A glutamate on one helix of this target draws hydrogen bonds from an asparagine and tyrosines on the starting binder. The target is a winged helix-turn-helix transcriptional regulator from Bacteroidota, possibly just one domain of it, and the binder is a nanobody.

Target: MLTSKNPIDFRCSCAITSSLDILGDRWILVIIKQMLIEDVETFKDFLESPEAIATNVLTKRLKLLEEIGLITKSRRPGNNKTNYYHLTKEGLELTPVIVDLAIWSHDNLRTLNPTIGDYEELEHIKSNKAAYCQKLIKNYQEKLTPQ

Starting nanobody: QVQLQESGGGLVQAGGSLRLSCAASERRFRFNYMGWFRQGPGKEREFAAAINLILEITYYADSVKGRFTISRDNDKNTVYLQMNSLKPDDTAVYYCAATKWWLDDIRDRADKYNYWGQGTQVTVSS

In silico complex, binder last:
Amino acid sequence: MLTSKNPIDFRCSCAITSSLDILGDRWILVIIKQMLIEDVETFKDFLESPEAIATNVLTKRLKLLEEIGLITKSRRPGNNKTNYYHLTKEGLELTPVIVDLAIWSHDNLRTLNPTIGDYEELEHIKSNKAAYCQKLIKNYQEKLTPQ
Amino acid sequence: QVQLQESGGGLVQAGGSLRLSCAASERRFRFNYMGWFRQGPGKEREFAAAINLILEITYYADSVKGRFTISRDNDKNTVYLQMNSLKPDDTAVYYCAATKWWLDDIRDRADKYNYWGQGTQVTVSS
Repeated sequence: MLTSKNPIDFRCSCAITSSLDILGDRWILVIIKQMLIEDVETFKDFLESPEAIATNVLTKRLKLLEEIGLITKSRRPGNNKTNYYHLTKEGLELTPVIVDLAIWSHDNLRTLNPTIGDYEELEHIKSNKAAYCQKLIKNYQEKLTPQ
Repeated sequence: QVQLQESGGGLVQAGGSLRLSCAASERRFRFNYMGWFRQGPGKEREFAAAINLILEITYYADSVKGRFTISRDNDKNTVYLQMNSLKPDDTAVYYCAATKWWLDDIRDRADKYNYWGQGTQVTVSS
């Protein structure tokens, strides 16, 4: 359960609508996908991603994500000028949402965006989605506690 | 800064075998794909094999299917290329490559990989 200060004015009591009051912009789920799947950790790496987020938008979205407890911000020993951003446990719980967006988009959006390829790998993901999500989460958590 | 290091190249007679290895300098660094490209004398760099490190699905160029096998170490960013039934046409510098980006249907294109090794020479004599 999120434990941060609540900056959101939720429009109603519907759980789906409440999730969209946070996730329903163009950038929040993109940022989470970049962190989860593409191991993006720094402001510079977010800006260099193909989605081409503007600096002011990224600043606001990272601040919101930190305030609601979906990400943390830290510094590494020996580098006090670079912030590193990581998903929290609650942020990682969005993994199935990210994977379902990929599946739905592959199945439904390729006519509108023909640059979405025919991903044979998504058929493997569909047949065992829970295991794929667990692998993504485990790999992320292992990154945070290296041996 | 992550570096990839190849090993296992050398001289071998036609019909022989070699096993190449590639390891990342930083164990914690997570890649989505690792693979092998090769560049023969006077040729462009071409795809040989790749593996999706999450799904453990493998991909091969037609020219090496059935003769080469890509595999990975369970606990590390290390991949291997077992090369059997080698032919003189397999003579090339073999490059290990990796990427953190989610590659869709274009995993055999060199421009999709952003980490590269220095290369290891494989020479197959007649």

Structures and binding effects here are predictions, not measurements, and may be mistaken. Numbering is sequential along each chain, with no antibody scheme. Each step alters the current lead, the best design so far. Changed residues are always the binder's, and their contact partners the target's.

What is histidine in place of Asn32, a CDR1 residue hydrogen-bonded to Ile37's backbone, likely to do to binding? Likely nothing. Histidine packs against Ile37 instead, perhaps an even trade, and the starting design stays.

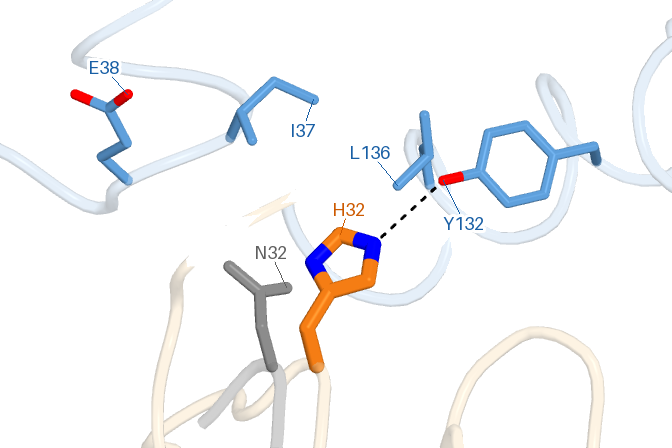
Histidine in place of Asn32 near Ile37 and Glu38, with the old side chain gray, the new one orange and target residues blue. Each close-up shows one of several predicted models, with close polar atoms joined by dashes; the text follows the consensus of the predictions, so the two can differ.

How does predicted binding shift with tryptophan in place of Tyr33, methionine in place of Ile54, glycine in place of Leu55 and arginine in place of Tyr59? Both tyrosines hydrogen-bond to that glutamate, Glu121. In CDR2, Ile54 and Leu55 rest on Tyr132, and Leu55 also meets Glu121 and Ile125. It shifts downward. No reliable pose emerges to explain why.

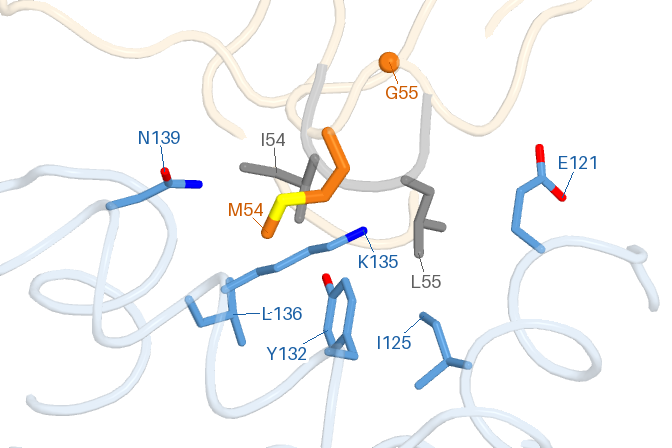
Methionine in place of Ile54 and glycine in place of Leu55, near Ile125 and Tyr132.

Up, down or flat: where does serine in place of Phe29, a CDR1 residue with no lasting contact, send predicted binding? Up, by a lot, giving a new lead. Serine only grazes Asp39, but the binder's neighboring Arg30 now packs there and hydrogen-bonds to Asn139. Removing the ring may let the loop settle differently.

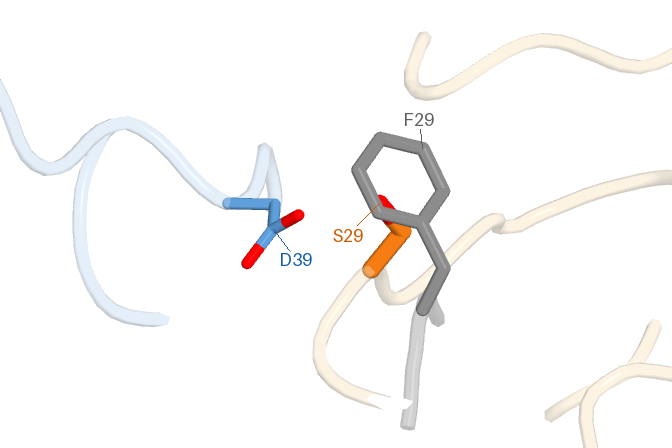
Serine in place of Phe29, beside Asp39.

Would glycine in place of Leu103, which brushes Tyr119 from CDR3, help or hurt the modelled interaction? Neither, really. Glycine brushes it too, so the leucine probably adds little.

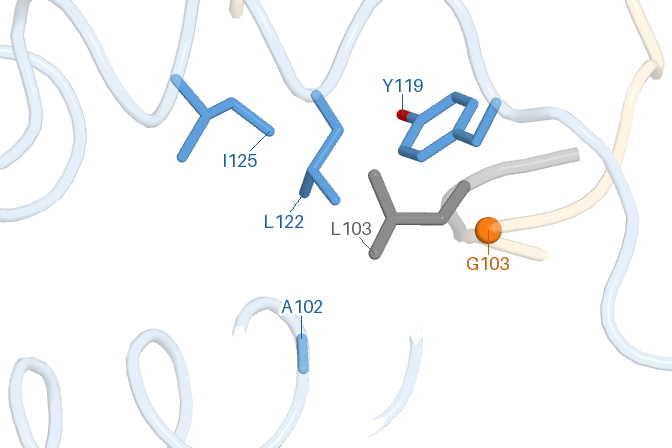
Glycine in place of Leu103, near Tyr119 and Leu122.

True or false: tyrosine in place of Arg27, glycine in place of Ser29, arginine in place of Asn52 and proline in place of Ile54 would beat the current lead? Arg27 hydrogen-bonds to Gln147 and Asn52 to Glu121, Ser29 grazes Asp39, and Ile54 lies against Tyr132, Leu136 and Asn139. False, the prediction is far worse. Arg52 forms salt bridges with Asp118 and Glu121, but the pose moves, proline makes only glancing contact, and the binder's Arg30 loses bonds to Asp39 and Asn139.

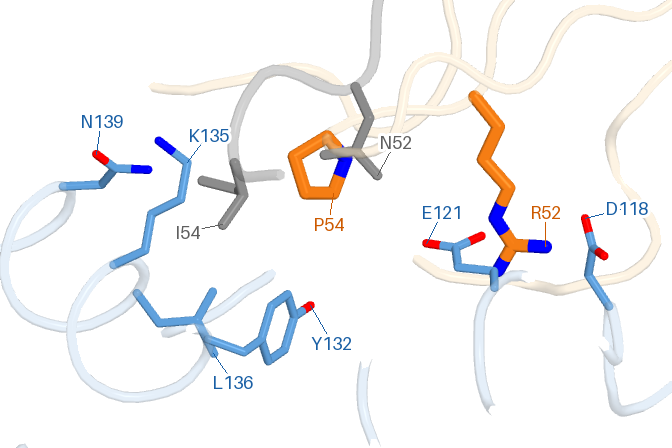
Proline in place of Ile54 and arginine in place of Asn52, near Glu121 and Tyr132.

What is lysine in place of Arg27, Gln147's partner, likely to do? Likely nothing. Lysine finds no stable contact, suggesting that the bond is dispensable.

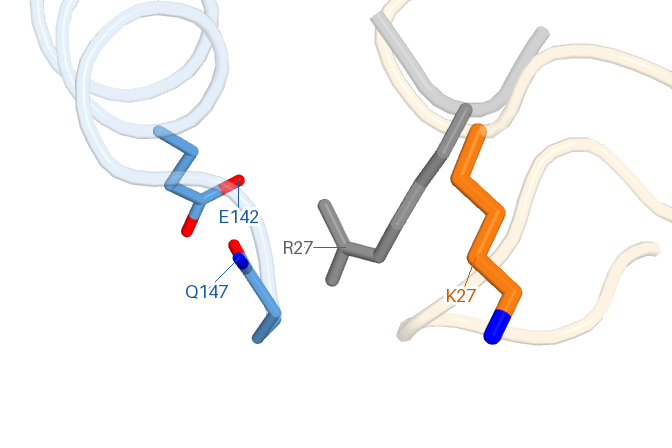
Lysine in place of Arg27, near Glu142 and Gln147.

How does predicted binding shift with isoleucine in place of Arg27, lysine in place of Arg28, leucine in place of Ile57 and arginine in place of Tyr59? The old residues touch, respectively, Gln147, Arg76 and Lys143's backbone, His124, and Glu121. It drops sharply. Arg59 pairs with Glu120, but the tyrosine's bond to Glu121 is gone, as are the bonds from the binder's Arg30 to Asn139. Either loss could matter.

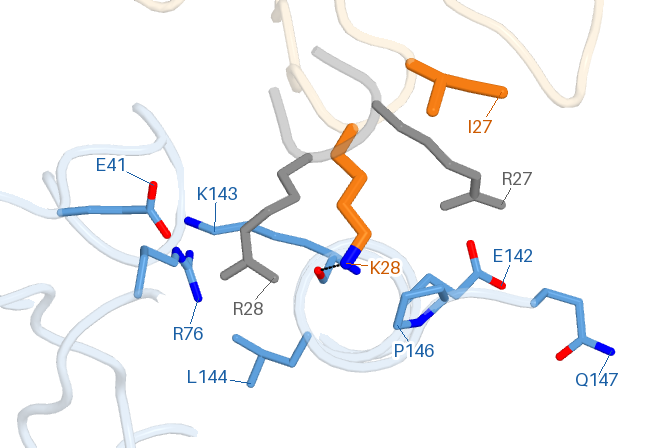
Lysine in place of Arg28 and isoleucine in place of Arg27, near Arg76, Lys143 and Gln147.

Up, down or flat for glycine in place of Arg30, which lies against Asp39, Asn139 and Lys143 and hydrogen-bonds to the first two? Down, steeply, in the prediction. Glycine holds none of these contacts, so the long polar side chain seems to anchor CDR1.

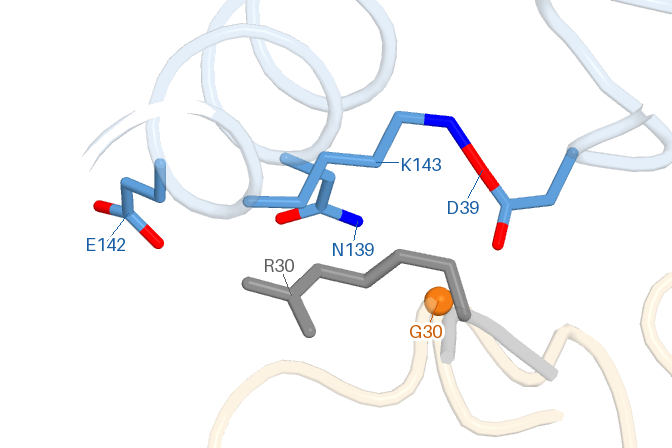
Glycine in place of Arg30, near Asp39, Asn139 and Lys143.

Would tyrosine in place of that same Arg30 help or hurt? It is predicted to hurt badly. The ring rests on Asn139 without arginine's hydrogen bonds, and the binder's Asn32 loses its bond to Ile37. Bulk apparently cannot replace a flexible, positively charged donor.

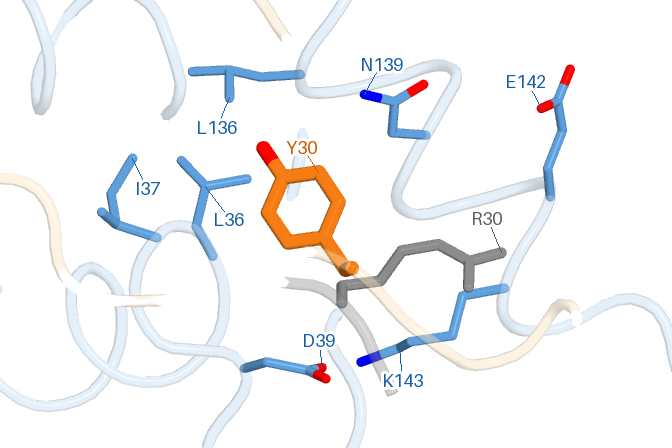
Tyrosine in place of Arg30, near Ile37, Asp39 and Asn139.

True or false: glutamine in place of Arg27, proline in place of Leu55, glutamate in place of Leu103 and proline in place of Arg107 would outperform the current lead? Arg27 bonds to Gln147, Leu55 nestles among Glu121, His124, Ile125 and Tyr132, and Leu103 and Arg107 skim Tyr119 and Glu120. False, it is predicted to fall far short. There is no trustworthy pose, though prolines might distort the loops.

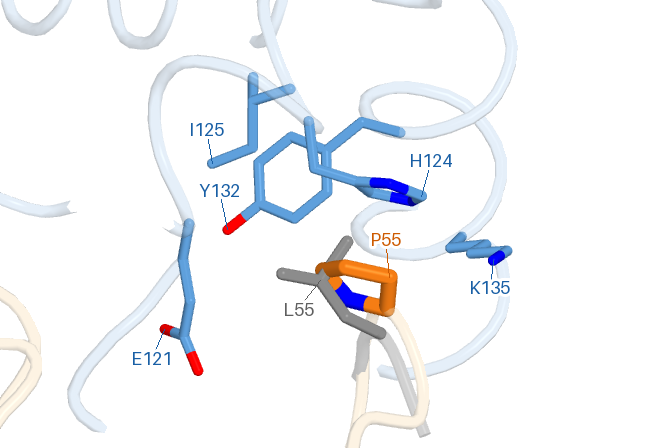
Proline in place of Leu55, laid onto the earlier design's pose near Ile125 and Tyr132.

What is valine in place of Leu55, in that same niche, likely to do to binding? Likely diminish it greatly. Valine keeps the other partners but misses Ile125, and the binder's Arg30 lets go of Asn139's side chain. Leucine's extra reach appears to matter.

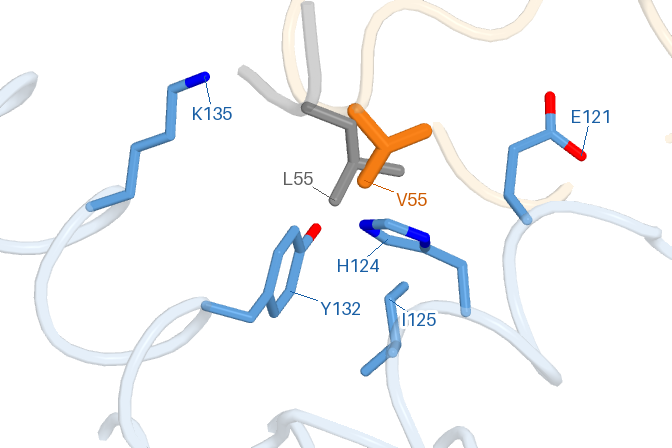
Valine in place of Leu55, near His124, Ile125 and Tyr132.

How does predicted binding shift with serine in place of Arg27, asparagine in place of Arg28, serine in place of Asp104 and asparagine in place of Asp105? The arginines touch Gln147, Arg76 and Lys143, while both aspartates meet Tyr119 and Asp105 also meets Asp118. It hardly shifts. Ser104 bonds to Thr115's backbone and the binder's Glu56 pairs with Lys135, perhaps offsetting lost CDR1 contacts.

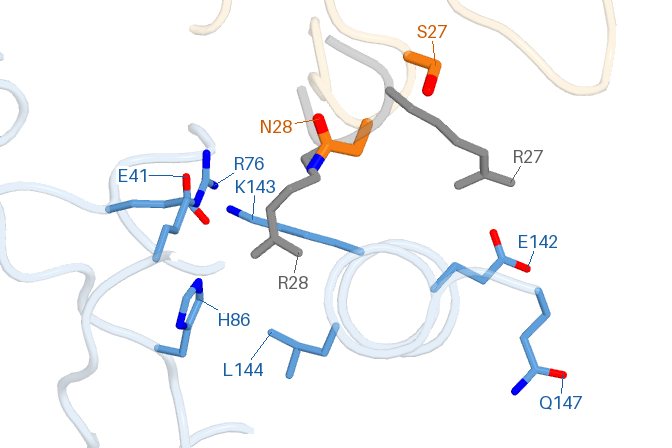
Asparagine in place of Arg28 and serine in place of Arg27, near Arg76 and Gln147.

Up, down or flat for valine in place of Ile54, tyrosine in place of Leu103, phenylalanine in place of Asp104 and lysine in place of Asp105? Ile54 touches Tyr132, Leu136 and Asn139, and the CDR3 trio lies by Tyr119, with Asp105 against Asp118. Up, the prediction says, and this becomes the lead. Val54 keeps Tyr132 and bonds to Lys135 through its backbone, while the binder's Glu56 forms a salt bridge there. Tyr103 reaches Pro50 and Phe104 reaches Thr115. Shedding negative charge may suit this acidic surface, but no single change can claim the gain.

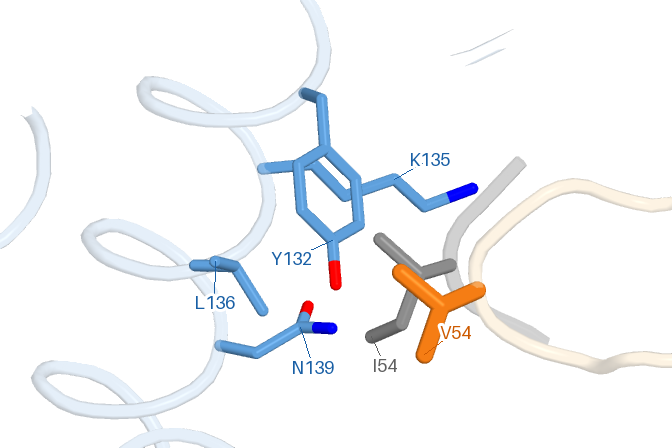
Valine in place of Ile54, near Tyr132 and Lys135.

Would glycine in place of Tyr103, now resting on Pro50, help or hurt predicted binding? Neither, so tyrosine stays. Glycine makes a backbone bond with Gly117 and the binder's Phe104 takes over Pro50, which may compensate.

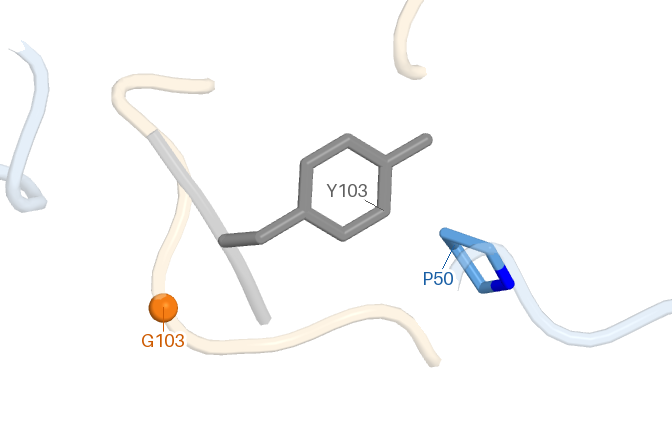
Glycine in place of Tyr103, beside Pro50.

True or false: serine in place of Phe104, which leans on Thr115, would beat the current lead? True, it is predicted to win and is carried forward. Serine just skims Gly117 and Asp118, while the binder's Tyr103 gains a backbone bond to Glu38. Dropping the ring may let CDR3 sit better.

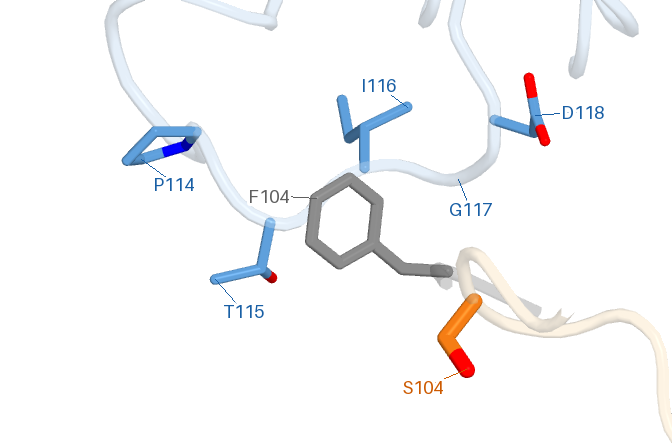
Serine in place of Phe104, near Thr115, Gly117 and Asp118.

What are phenylalanine in place of Val54, valine in place of Ile57, arginine in place of Tyr103 and aspartate in place of Lys105 likely to do to binding? The old residues touch, respectively, Tyr132 and Lys135, His124, Glu38 and Pro50, and Asp118. Likely diminish it severely. Phe54 leaves Tyr132, Val57 leaves His124, and the binder's Glu56 loses Lys135. Asp105 has no steady partner, perhaps repelled by Asp118, though the blame cannot be divided.

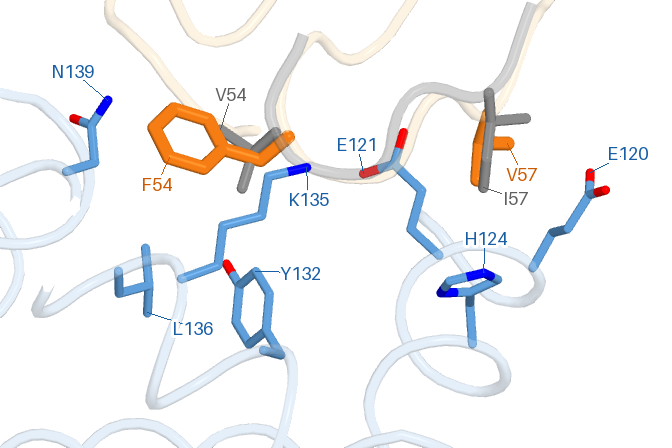
Phenylalanine in place of Val54 and valine in place of Ile57, near His124, Tyr132 and Lys135.

How does predicted binding shift with isoleucine in place of Val54, glutamine in place of Tyr103, asparagine in place of Lys105 and serine in place of Asp108? The first three have those same partners, and Asp108 has none. It shifts downward. Ile54 packs on Tyr132 and Asn139, but the links to Lys135 vanish and Gln103 holds nothing, which together may explain the drop.

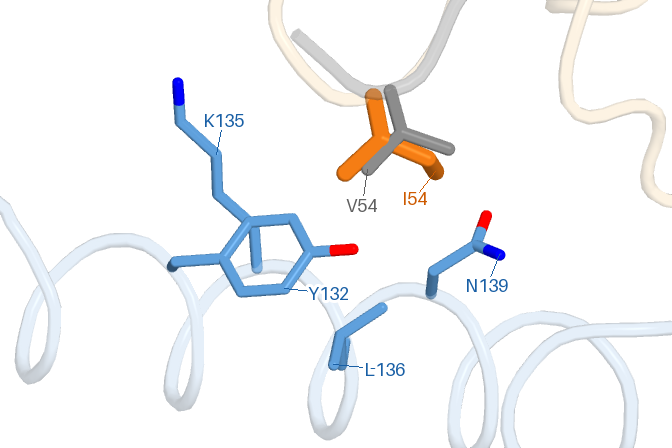
Isoleucine in place of Val54, near Tyr132, Lys135 and Asn139.

The best design, predicted to bind far better than the start, carries Ser29, Val54, Tyr103, Ser104 and Lys105.

Final nanobody: QVQLQESGGGLVQAGGSLRLSCAASERRSRFNYMGWFRQGPGKEREFAAAINLVLEITYYADSVKGRFTISRDNDKNTVYLQMNSLKPDDTAVYYCAATKWWYSKIRDRADKYNYWGQGTQVTVSS

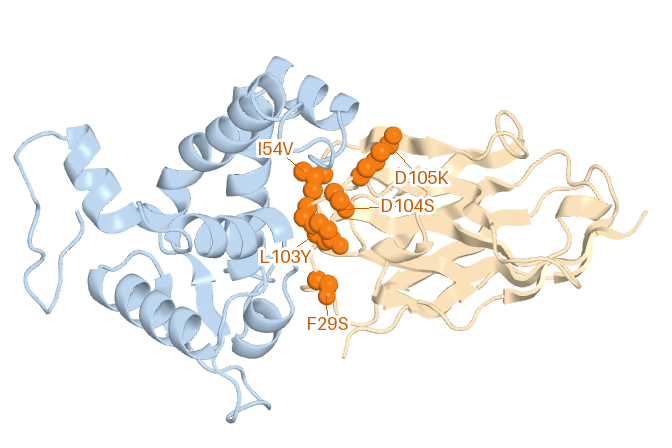
The final complex, with the target pale blue, the binder pale orange and side chains that differ from the start as orange spheres.

For this target, the predictions favor arginine at binder position 30, beside Asp39, and leucine at 55, long enough to reach Ile125. They favor small serine over phenylalanine at 29 and 104. Binder positions 27 and 103 are more forgiving.

Other supports appear in the best model but are not tested singly. The binder's Tyr33, Asn52 and Tyr59 hydrogen-bond to Glu121, its Trp101 and Trp102 cover the surface around Val40, Pro50, Ile37 and Leu122, and its Val54 rests on Tyr132. Its Lys100 and Arg107 answer the acidic Asp39, Asp118 and Glu120, while its Glu56 pairs with Lys135.

The predictions argue against replacing Arg30 or shortening Leu55 and, less certainly, against loop prolines or giving up the hydrogen bonds around Glu121 for new salt bridges.